Scientist: The target is a DUF6598 domain-containing protein from the PACMAD grasses: MYRIADRDETRLEPMMLSMATDCYPDQETCEFHHPRRMMQIYALKLAKIPMGVSSVQLYGYIAVRDERDSLLNYIVNHTRDAPITLQQGSFIEMTGPKRGISMCCSVLIEFDMRIKKGDREEDDLQLIDGTTDYCELGTPWKPFTNRINGDCGAVDITLALVYNAVEATIEVLVSKVHSHFNLSLSSFVFINKSYQEIQHFHDTIGESCILGRFVVAVVMDTWMHLVFKVGQNGCKSVMERYCSFKSNIHGSVNQQIVHEVASISVKVTWSTLPI

The starting minibinder is: SDDDDDDDDDELNKKIVDALVKKYGKKLKRKAPGLSEEEIKKKLLESVRKARKIARENGANMQIILKGAGKNKVQLIAFINGKFYIYDIDFKKN

This is the structural model for those sequences.
């Protein structure tokens, strides 16, 4: 069984946020910014856990290496001190990617996810470990699911090669919070003649906060729709609100949703991956 | 597309080996204390080439894991299309 300490070199690589790029947004064309082939990860699912347990405390990482940067682009990264508790069949919330994933060359995904078993790290179980490769010439242009197998479980990853893609960076601020409420945020992006959901956030909000920074690959000349689901304690109905954003090679767009429990401000910044 | 999917096949093998050395660096240093990084990469590359050839022949992705296999040894384990392929790699010299 592998231990977390065996990956010190990987864990020490700094997690870097991609800066949205801008150039000449008032011009009709841009010499340097073109849509490119990108990888989009749509979902991670905890497919199998050890027999005899109803849930696990999961930690570790899933990360991507593309041709643009030798540093790991983390999709999931949880320390042992801050594990997540999940049941079999649950989705693993993605906190990344931190930048668009270029798929002009083959992409490697590496992972080491472990199950915490009390105080001693040496008692932990290895859920998944290793690396897998995706060739840009052989990867489907539509969502497909691959299983990452481990000694005591499995994680399903759903992904696609996205042709003619631009990078959307989504920033969400919740303000003027009047009461506790449940908030879910998903983006819907067009691929293979239909919209595919990417879940970004699901939690209870009790005070003003920033939800995070979400990065999504969007096919040029298509729309990205953000869907907010708001639920309140004692209410049996869920209110849905949405924002729609037309893809672009650069620039940013702001929209605001005003709801009786809070205000939600959304900023989407468009960019292309550099050459 | 006018791309040839065999164009850079050994280049991908080398990228996989580079990633394995970064990911499993401490284990490899422990199992191969007298070898340079390039010598370690050479030993891994032969097994990666064999595993990737099988993956290509099956039209499948592969998952690679390195596990310790005693003193100066590792196993490169490739999971391809529901099957495990195990390559024993011995870092000890005469």
């Amino acid at each position: 069984m592998y231990r977390i300490a065996d990956r010190d070199e990987t864990r020490l690589e700094p997690m870097m946020l991609s800066m949205a790029t801008d150039c000449y947004p008032d011009q009709e064309t841009c010499e340097f910014h073109h849509p490119r082939r990108m990888m989009q990860i749509y979902a991670l699912k905890l497919a199998k856990i050890p027999m005899g347990v109803s849930s696990v405390q999961l930690y570790g990482y899933i990360a991507v290496r593309d041709e643009r940067d030798s540093l790991l682009n983390y999709i999931v990264n949880h320390t042992r001190d801050a594990p997540i508790t999940l049941q079999q069949g649950s989705f693993i919330e993605m906190t990344g990617p931190k930048r668009g994933i270029s798929m002009c060359c083959s992409v490697l995904i590496e992972f080491d996810m472990r199950i915490k078993k009390g105080d001693r790290e040496e008692d932990d179980l290895q859920l998944i470990d290793g690396t897998t490769d995706y060739c840009e010439l052989g990867t489907p242009w539509k969502p497909f699911t691959n299983r990452i197998n481990g000694d005591c479980g499995a994680v399903d990853i759903t992904l696609a090669l996205v042709y003619n893609a631009v990078e959307a960076t989504i920033e969400v601020l919740v303000s003027k919070v009047h009461s506790h409420f449940n908030l879910s945020l998903s983006s819907f992006v067009f691929i293979n003649k239909s919209y595919q959901e990417i879940q970004h956030f699901h939690d209870t909000i009790g005070e003003s906060c920033i939800l995070g920074r979400f990065v999504v690959a969007v096919v040029m000349d298509t729309w990205m729709h953000l869907v907010f689901k708001v639920g309140q304690n004692g209410c049996k109905s869920v209110m849905e609100r949405y924002c729609s954003f037309k893809s672009n090679i650069h620039g940013s767009v702001n929209q605001q949703i005003v709801h009786e429990v809070a205000s939600i401000s959304v900023k989407v910044t468009w960019s292309t991956l550099p050459i | 597309s006018d791309d040839d999917d065999d164009d850079d096949d050994d280049e991908l093998n080398k990228k996989i080996v580079d990633a394995l050395v970064k990911k499993y660096g401490k284990k490899l240093k422990r199992k191969a204390p007298g070898l340079s990084e390039e010598e370690i990469k050479k030993k891994l590359l032969e097994s990666v080439r064999k595993a990737r050839k099988i993956a290509r022949e099956n039209g499948a992705n592969m998952q690679i894991i390195l596990k310790g296999a005693g003193k100066n040894k590792v196993q490169l384990i490739a999971f391809i299309n529901g099957k495990f392929y195990i390559y024993d790699i011995d870092f000890k010299k005469n």

How does it sit?

Colleague: All structures and binding effects here are computed, not measured. The binder's first strand and preceding loop run along the target's strand from Asp129 to Tyr134, and its first helix lies alongside. Binder Lys23, Arg52 and Lys67 form salt bridges with target Asp129, Asp133 and Asp151, respectively.

Scientist: The first trial changes Leu20 to Lys and Lys23 to Gln in that helix. True or false: predicted binding is about equal to the start's?

Colleague: True. Yet the pose differs. Leu20 rested on target Thr131, while Lys23 bonded to target Tyr61, Asp129 and the Phe111 backbone. Now Gln23 lies against target Asp6, and Lys20 only grazes Ile4 and Asp6. Different contacts bring no predicted gain, so the start remains the best design so far.

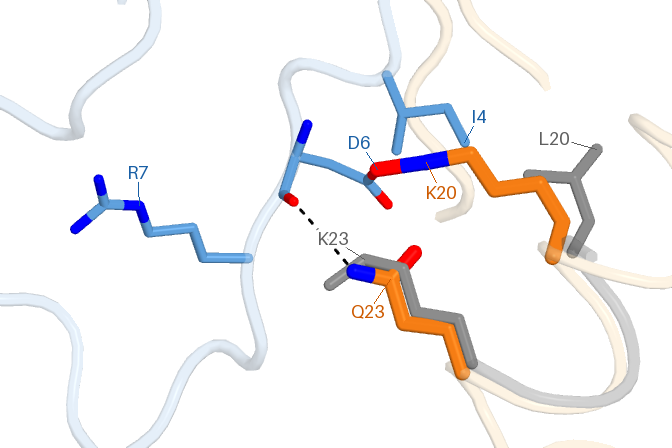
Leu20 to Lys and Lys23 to Gln near target Ile4, Asp6 and Arg7, with the old binder laid onto the new pose, old side chains gray, new ones orange and target residues blue. These views use one predicted model apiece and draw its polar contacts as dashes; the text counts only contacts that most of the models share.

Scientist: What is the predicted outcome of Arg56 to Lys, in the second helix?

Colleague: No meaningful shift. Both side chains are positive and neither keeps steady contact with the target, so Arg56 stays.

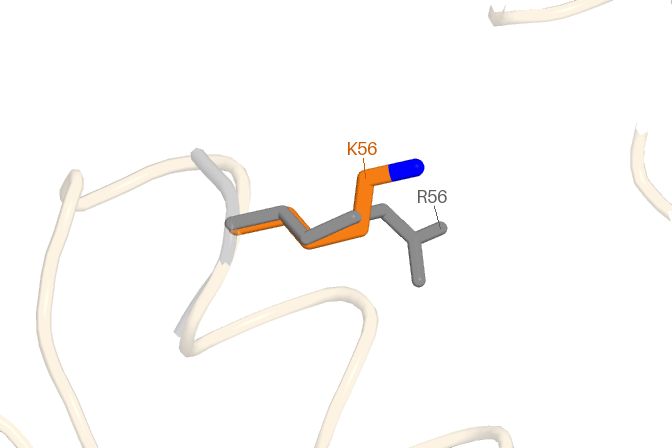
Arg56 to Lys, with no target residue close enough to draw.

Scientist: Does Lys15 to Arg, in the first helix, strengthen the modelled hold?

Colleague: Yes, it does. Lysine only brushed target Cys105 and Leu108. Arginine lies against target Glu67 and hydrogen-bonds to the Ser106 backbone. Its broad tip offers more hydrogen-bond donors, which probably suits this loop region, even though binder Leu12 loses contact with target Asp133. This becomes the best design so far.

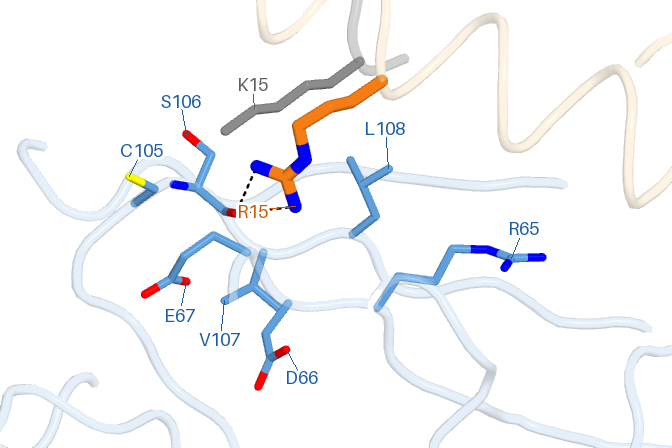
Lys15 to Arg, with target Arg65, Glu67, Ser106 and Leu108.

Scientist: Tell me if Lys22 to Arg, further along that helix, compromises predicted binding.

Colleague: No, it is intact, about level. Arginine adds a salt bridge to target Glu13 and hydrogen bonds to Ser70, but like lysine it sits near the target's positive Arg65. That repulsion may limit the benefit. Lys22 stays.

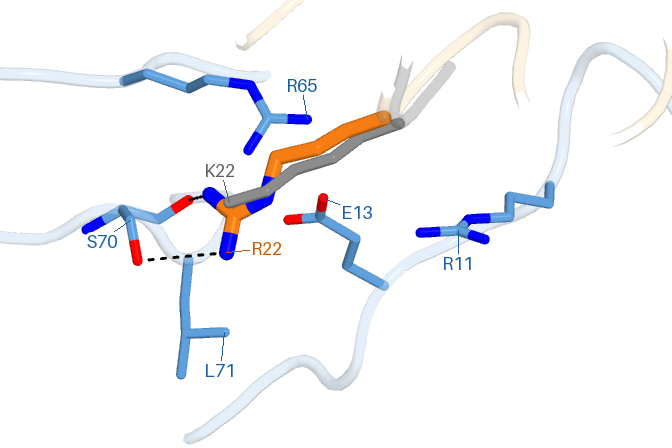
Lys22 to Arg, with target Glu13, Arg65 and Ser70.

Scientist: Do Asn61 to Pro in the loop and Ile64 to Leu in the first strand raise, lower or preserve expected binding?

Colleague: They preserve it. Asn61 bonded to the target's Asp133 backbone and touched Tyr134, whereas proline, with no hydrogen-bond donor, only skims the surface. Leu64 keeps the backbone bond to target Thr131. The Asn61 contacts seem dispensable here, but neither change is kept.

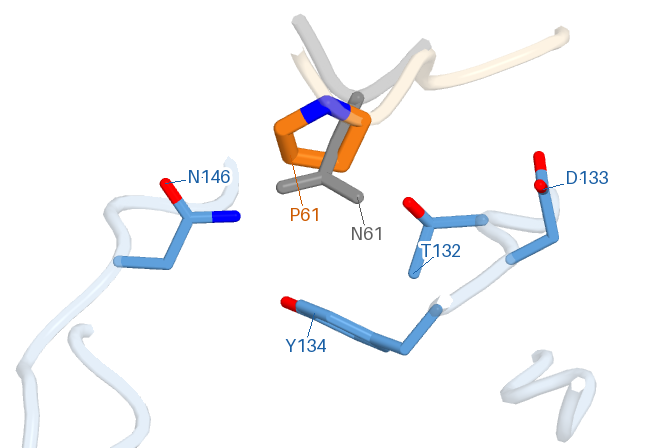
Asn61 to Pro, with target Thr132, Asp133, Tyr134 and Asn146.

Scientist: Is predicted binding lost with Leu12 to Gln and Arg30 to Lys, both in the first helix?

Colleague: Yes, it declines. Gln12 touches target Ser106 as leucine did, and position 30 has no steady contact either way, so the contacts don't explain it. A nonpolar side chain may suit position 12 better, but the changes came together. Both are dropped.

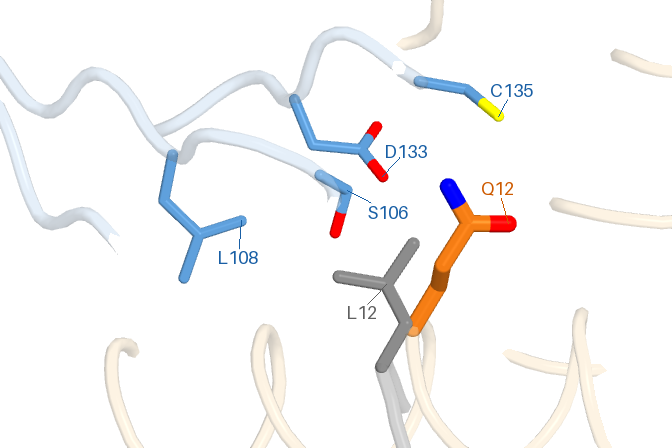
Leu12 to Gln, with target Ser106, Leu108, Asp133 and Cys135.

Scientist: Take Ala19 to Phe in the first helix and Lys67 to Asp in the first strand. True or false: predicted binding about equals that of the best design so far?

Colleague: False, it is far worse, and no reliable placement emerges. Ala19 sat lightly against target Arg65, Leu108 and Glu110, where a rigid ring might not fit. Asp67 would put a negative charge where lysine paired with target Asp151. Either could be responsible, and neither is kept.

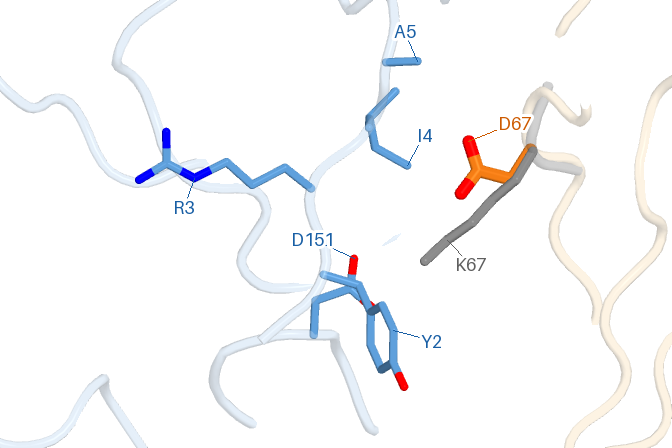
Lys67 to Asp near target Ile4 and Asp151, with the variant laid onto the earlier design's pose.

Scientist: What is the expected outcome of Lys23 to Ile in the first helix, with Phe79 to Leu in the second strand?

Colleague: A large reduction. Isoleucine cannot form lysine's polar bonds and keeps only a contact with target Gly130. Leu79 loses the ring's contact with target Asn149. The pose shifts, bringing some new contacts but breaking binder Arg15's bond to target Ser106. Lysine's bonds alone may not explain the drop, since the Gln23 variant lost them too and held level in another pose. Both changes are discarded.

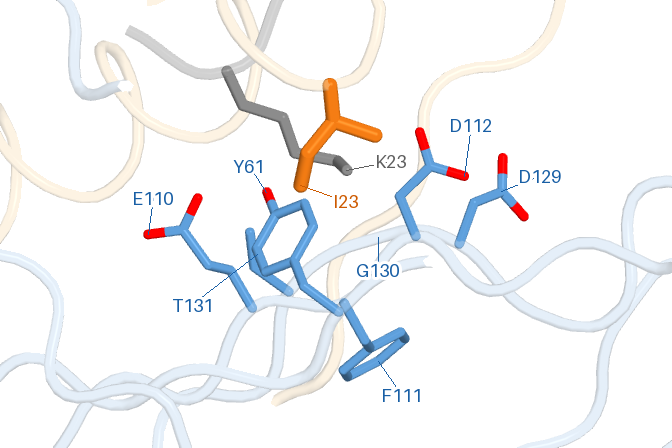
Lys23 to Ile, with target Tyr61, Glu110, Phe111, Asp129 and Gly130.

Scientist: Does Ile64 to Leu alone strengthen the modelled hold?

Colleague: No, it stays roughly where it was. This strand position bonds to target Thr131 through its backbone, which either residue can supply. Ile64 stays.

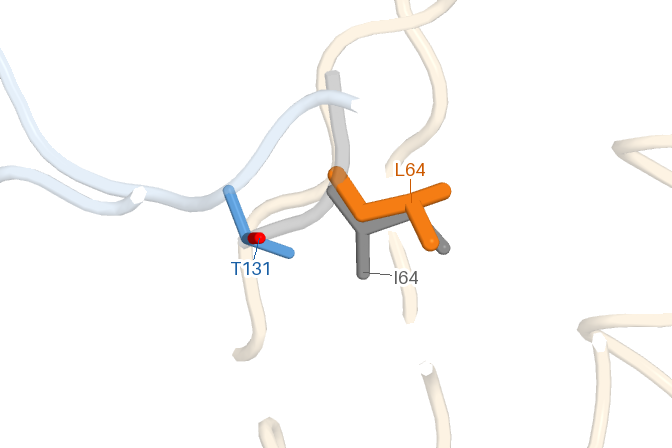
Ile64 to Leu, with target Thr131.

Scientist: Tell me if Lys27 to Leu in the first helix, with Ile65 to Gln in the first strand, compromises predicted binding.

Colleague: It doesn't; it strengthens it. Ile65 merely leaned on target Asp129, whereas glutamine hydrogen-bonds to it, plausibly a better match for a carboxylate. Position 27 has no steady contact before or after, though an indirect contribution is possible, so the credit belongs to the pair. Binder Leu20 loses target Thr131, and binder Gln63 loses its bond to the Asp129 backbone. Both changes enter the best design so far.

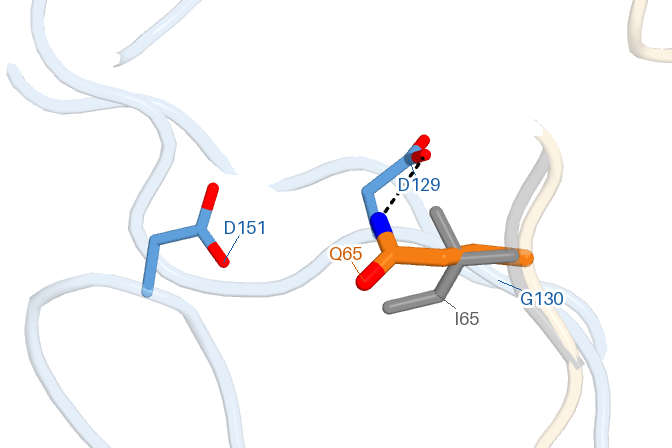
Ile65 to Gln, with target Asp129, Gly130 and Asp151.

Scientist: Do Arg15 to Glu and Ala19 to Leu, in the first helix, raise, lower or preserve expected binding?

Colleague: They preserve it. Glu15 gives up arginine's contacts with target Glu67 and Ser106, but Leu19 reaches further than alanine, settling against target Ile4, Leu108, Glu110 and Thr131. That added packing may offset the loss. Neither change is carried forward.

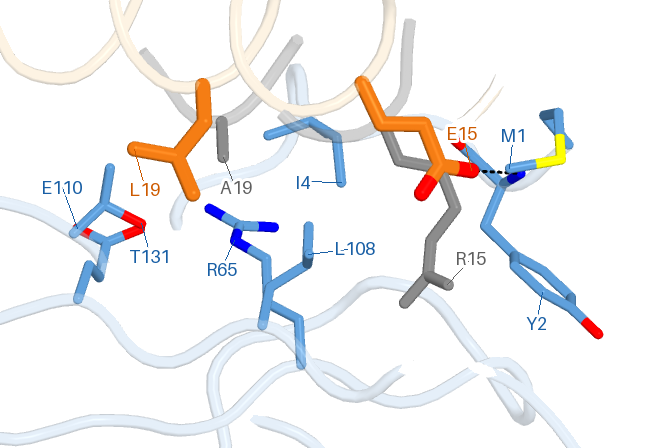
Arg15 to Glu and Ala19 to Leu, with target Ile4, Leu108, Glu110 and Thr131.

Scientist: With Gln65 now beside it, is predicted binding lost with Ile64 to Leu?

Colleague: No, it's preserved. The backbone bond to target Thr131 persists. Binder Lys22, Lys23 and Lys26 pick up contacts with target Glu13, Arg11 and Glu9, without a predicted benefit. Ile64 stays.

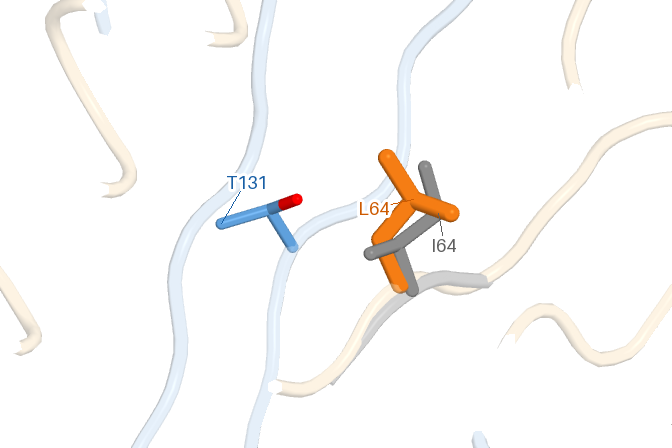
Ile64 to Leu, beside target Thr131.

Scientist: True or false: Phe79 to Met, in the second strand, leaves predicted binding about equal?

Colleague: True. Flexible methionine reaches target Asn149 as the ring did, so aromaticity seems unnecessary, and binder Leu20 regains target Thr131. Phe79 is retained.

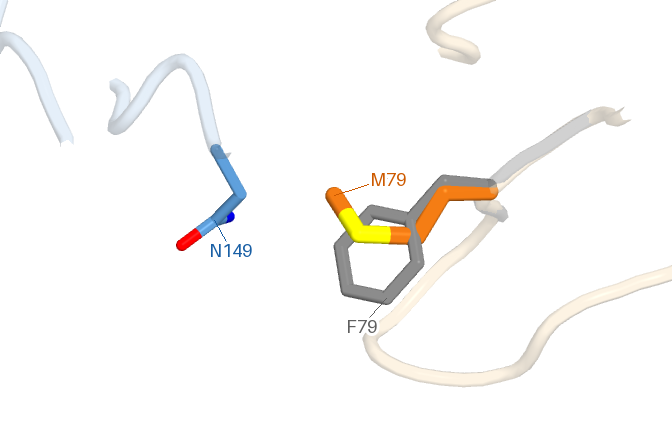
Phe79 to Met, with target Asn149.

Scientist: What is the predicted outcome of Met62 to Arg in the loop, with Ile64 to Leu?

Colleague: No meaningful shift. Both positions keep their backbone bonds, to target Thr132 and Thr131. Arg62 adds a salt bridge with target Asp133, and binder Leu12, Arg15 and Leu20 gain contacts. The bridge may barely repay the cost of shedding water. Neither change is kept.

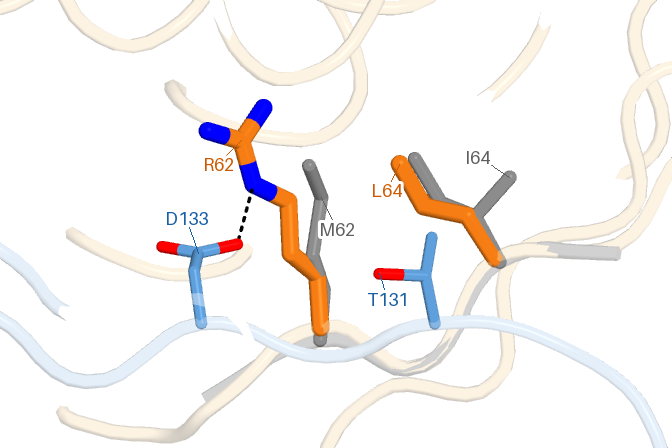
Met62 to Arg and Ile64 to Leu, with target Thr131 and Asp133.

Scientist: Does Lys23 to Glu, in the first helix, strengthen the modelled hold?

Colleague: No, it stays about level, but in a different pose. Lysine's bonds to target Tyr61, Phe111 and Asp129 vanish, and Glu23 lies against target Ile4. An acid probably suits the site near Glu110 and Asp129 poorly, and the binder finds another arrangement. Lys23 stays.

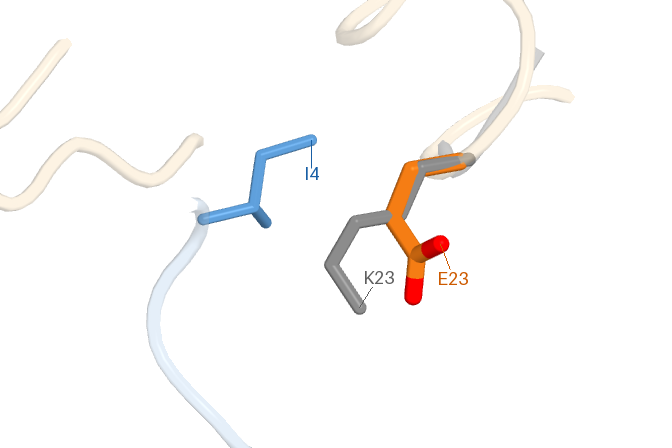
Lys23 to Glu near target Ile4, with the old binder laid onto the new pose.

Scientist: Which design is best overall?

Colleague: The one carrying Lys15 to Arg, Lys27 to Leu and Ile65 to Gln. It is predicted to bind far better than the start, with a confidently modelled interface: SDDDDDDDDDELNKRIVDALVKKYGKLLKRKAPGLSEEEIKKKLLESVRKARKIARENGANMQIQLKGAGKNKVQLIAFINGKFYIYDIDFKKN

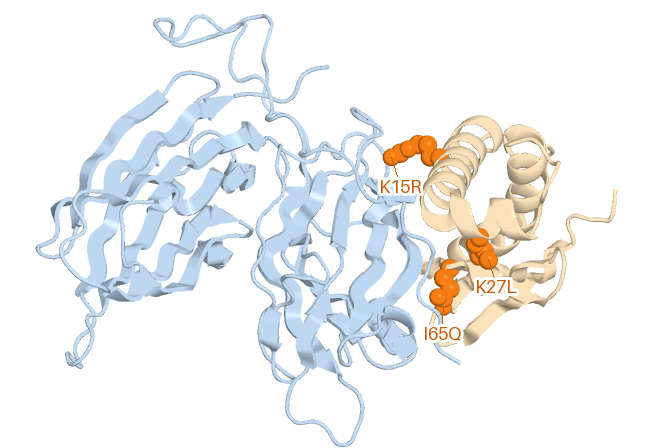
The final complex, with the target pale blue, the binder pale orange and side chains differing from the start as orange spheres.

Scientist: So what does this target want from a binder?

Colleague: The predictions favor backbone pairing from binder positions 62 and 64 to target Thr132 and Thr131, with some freedom in those side chains. Around that, they favor hydrogen-bond donors and positive charges facing acidic residues: binder Lys23, Tyr24 and Gln65 at target Asp129, and binder Lys67 at target Asp151. Gln65 arrived together with Leu27, so keep both. Lys23 seems to anchor this pose, although other poses do comparably without it.

Arginine beats lysine at binder position 15, by target Glu67 and Ser106. Position 12 is safest as leucine, position 19 accepts alanine or, alongside Glu15, leucine, and position 79 reaches target Asn149 with phenylalanine or methionine.

The predictions disfavor Gln12 with Lys30, and especially Phe19 with Asp67 and Ile23 with Leu79. Extra salt bridges from positions 22 and 62 bring no computed gain, so an added contact is not enough to make a design better.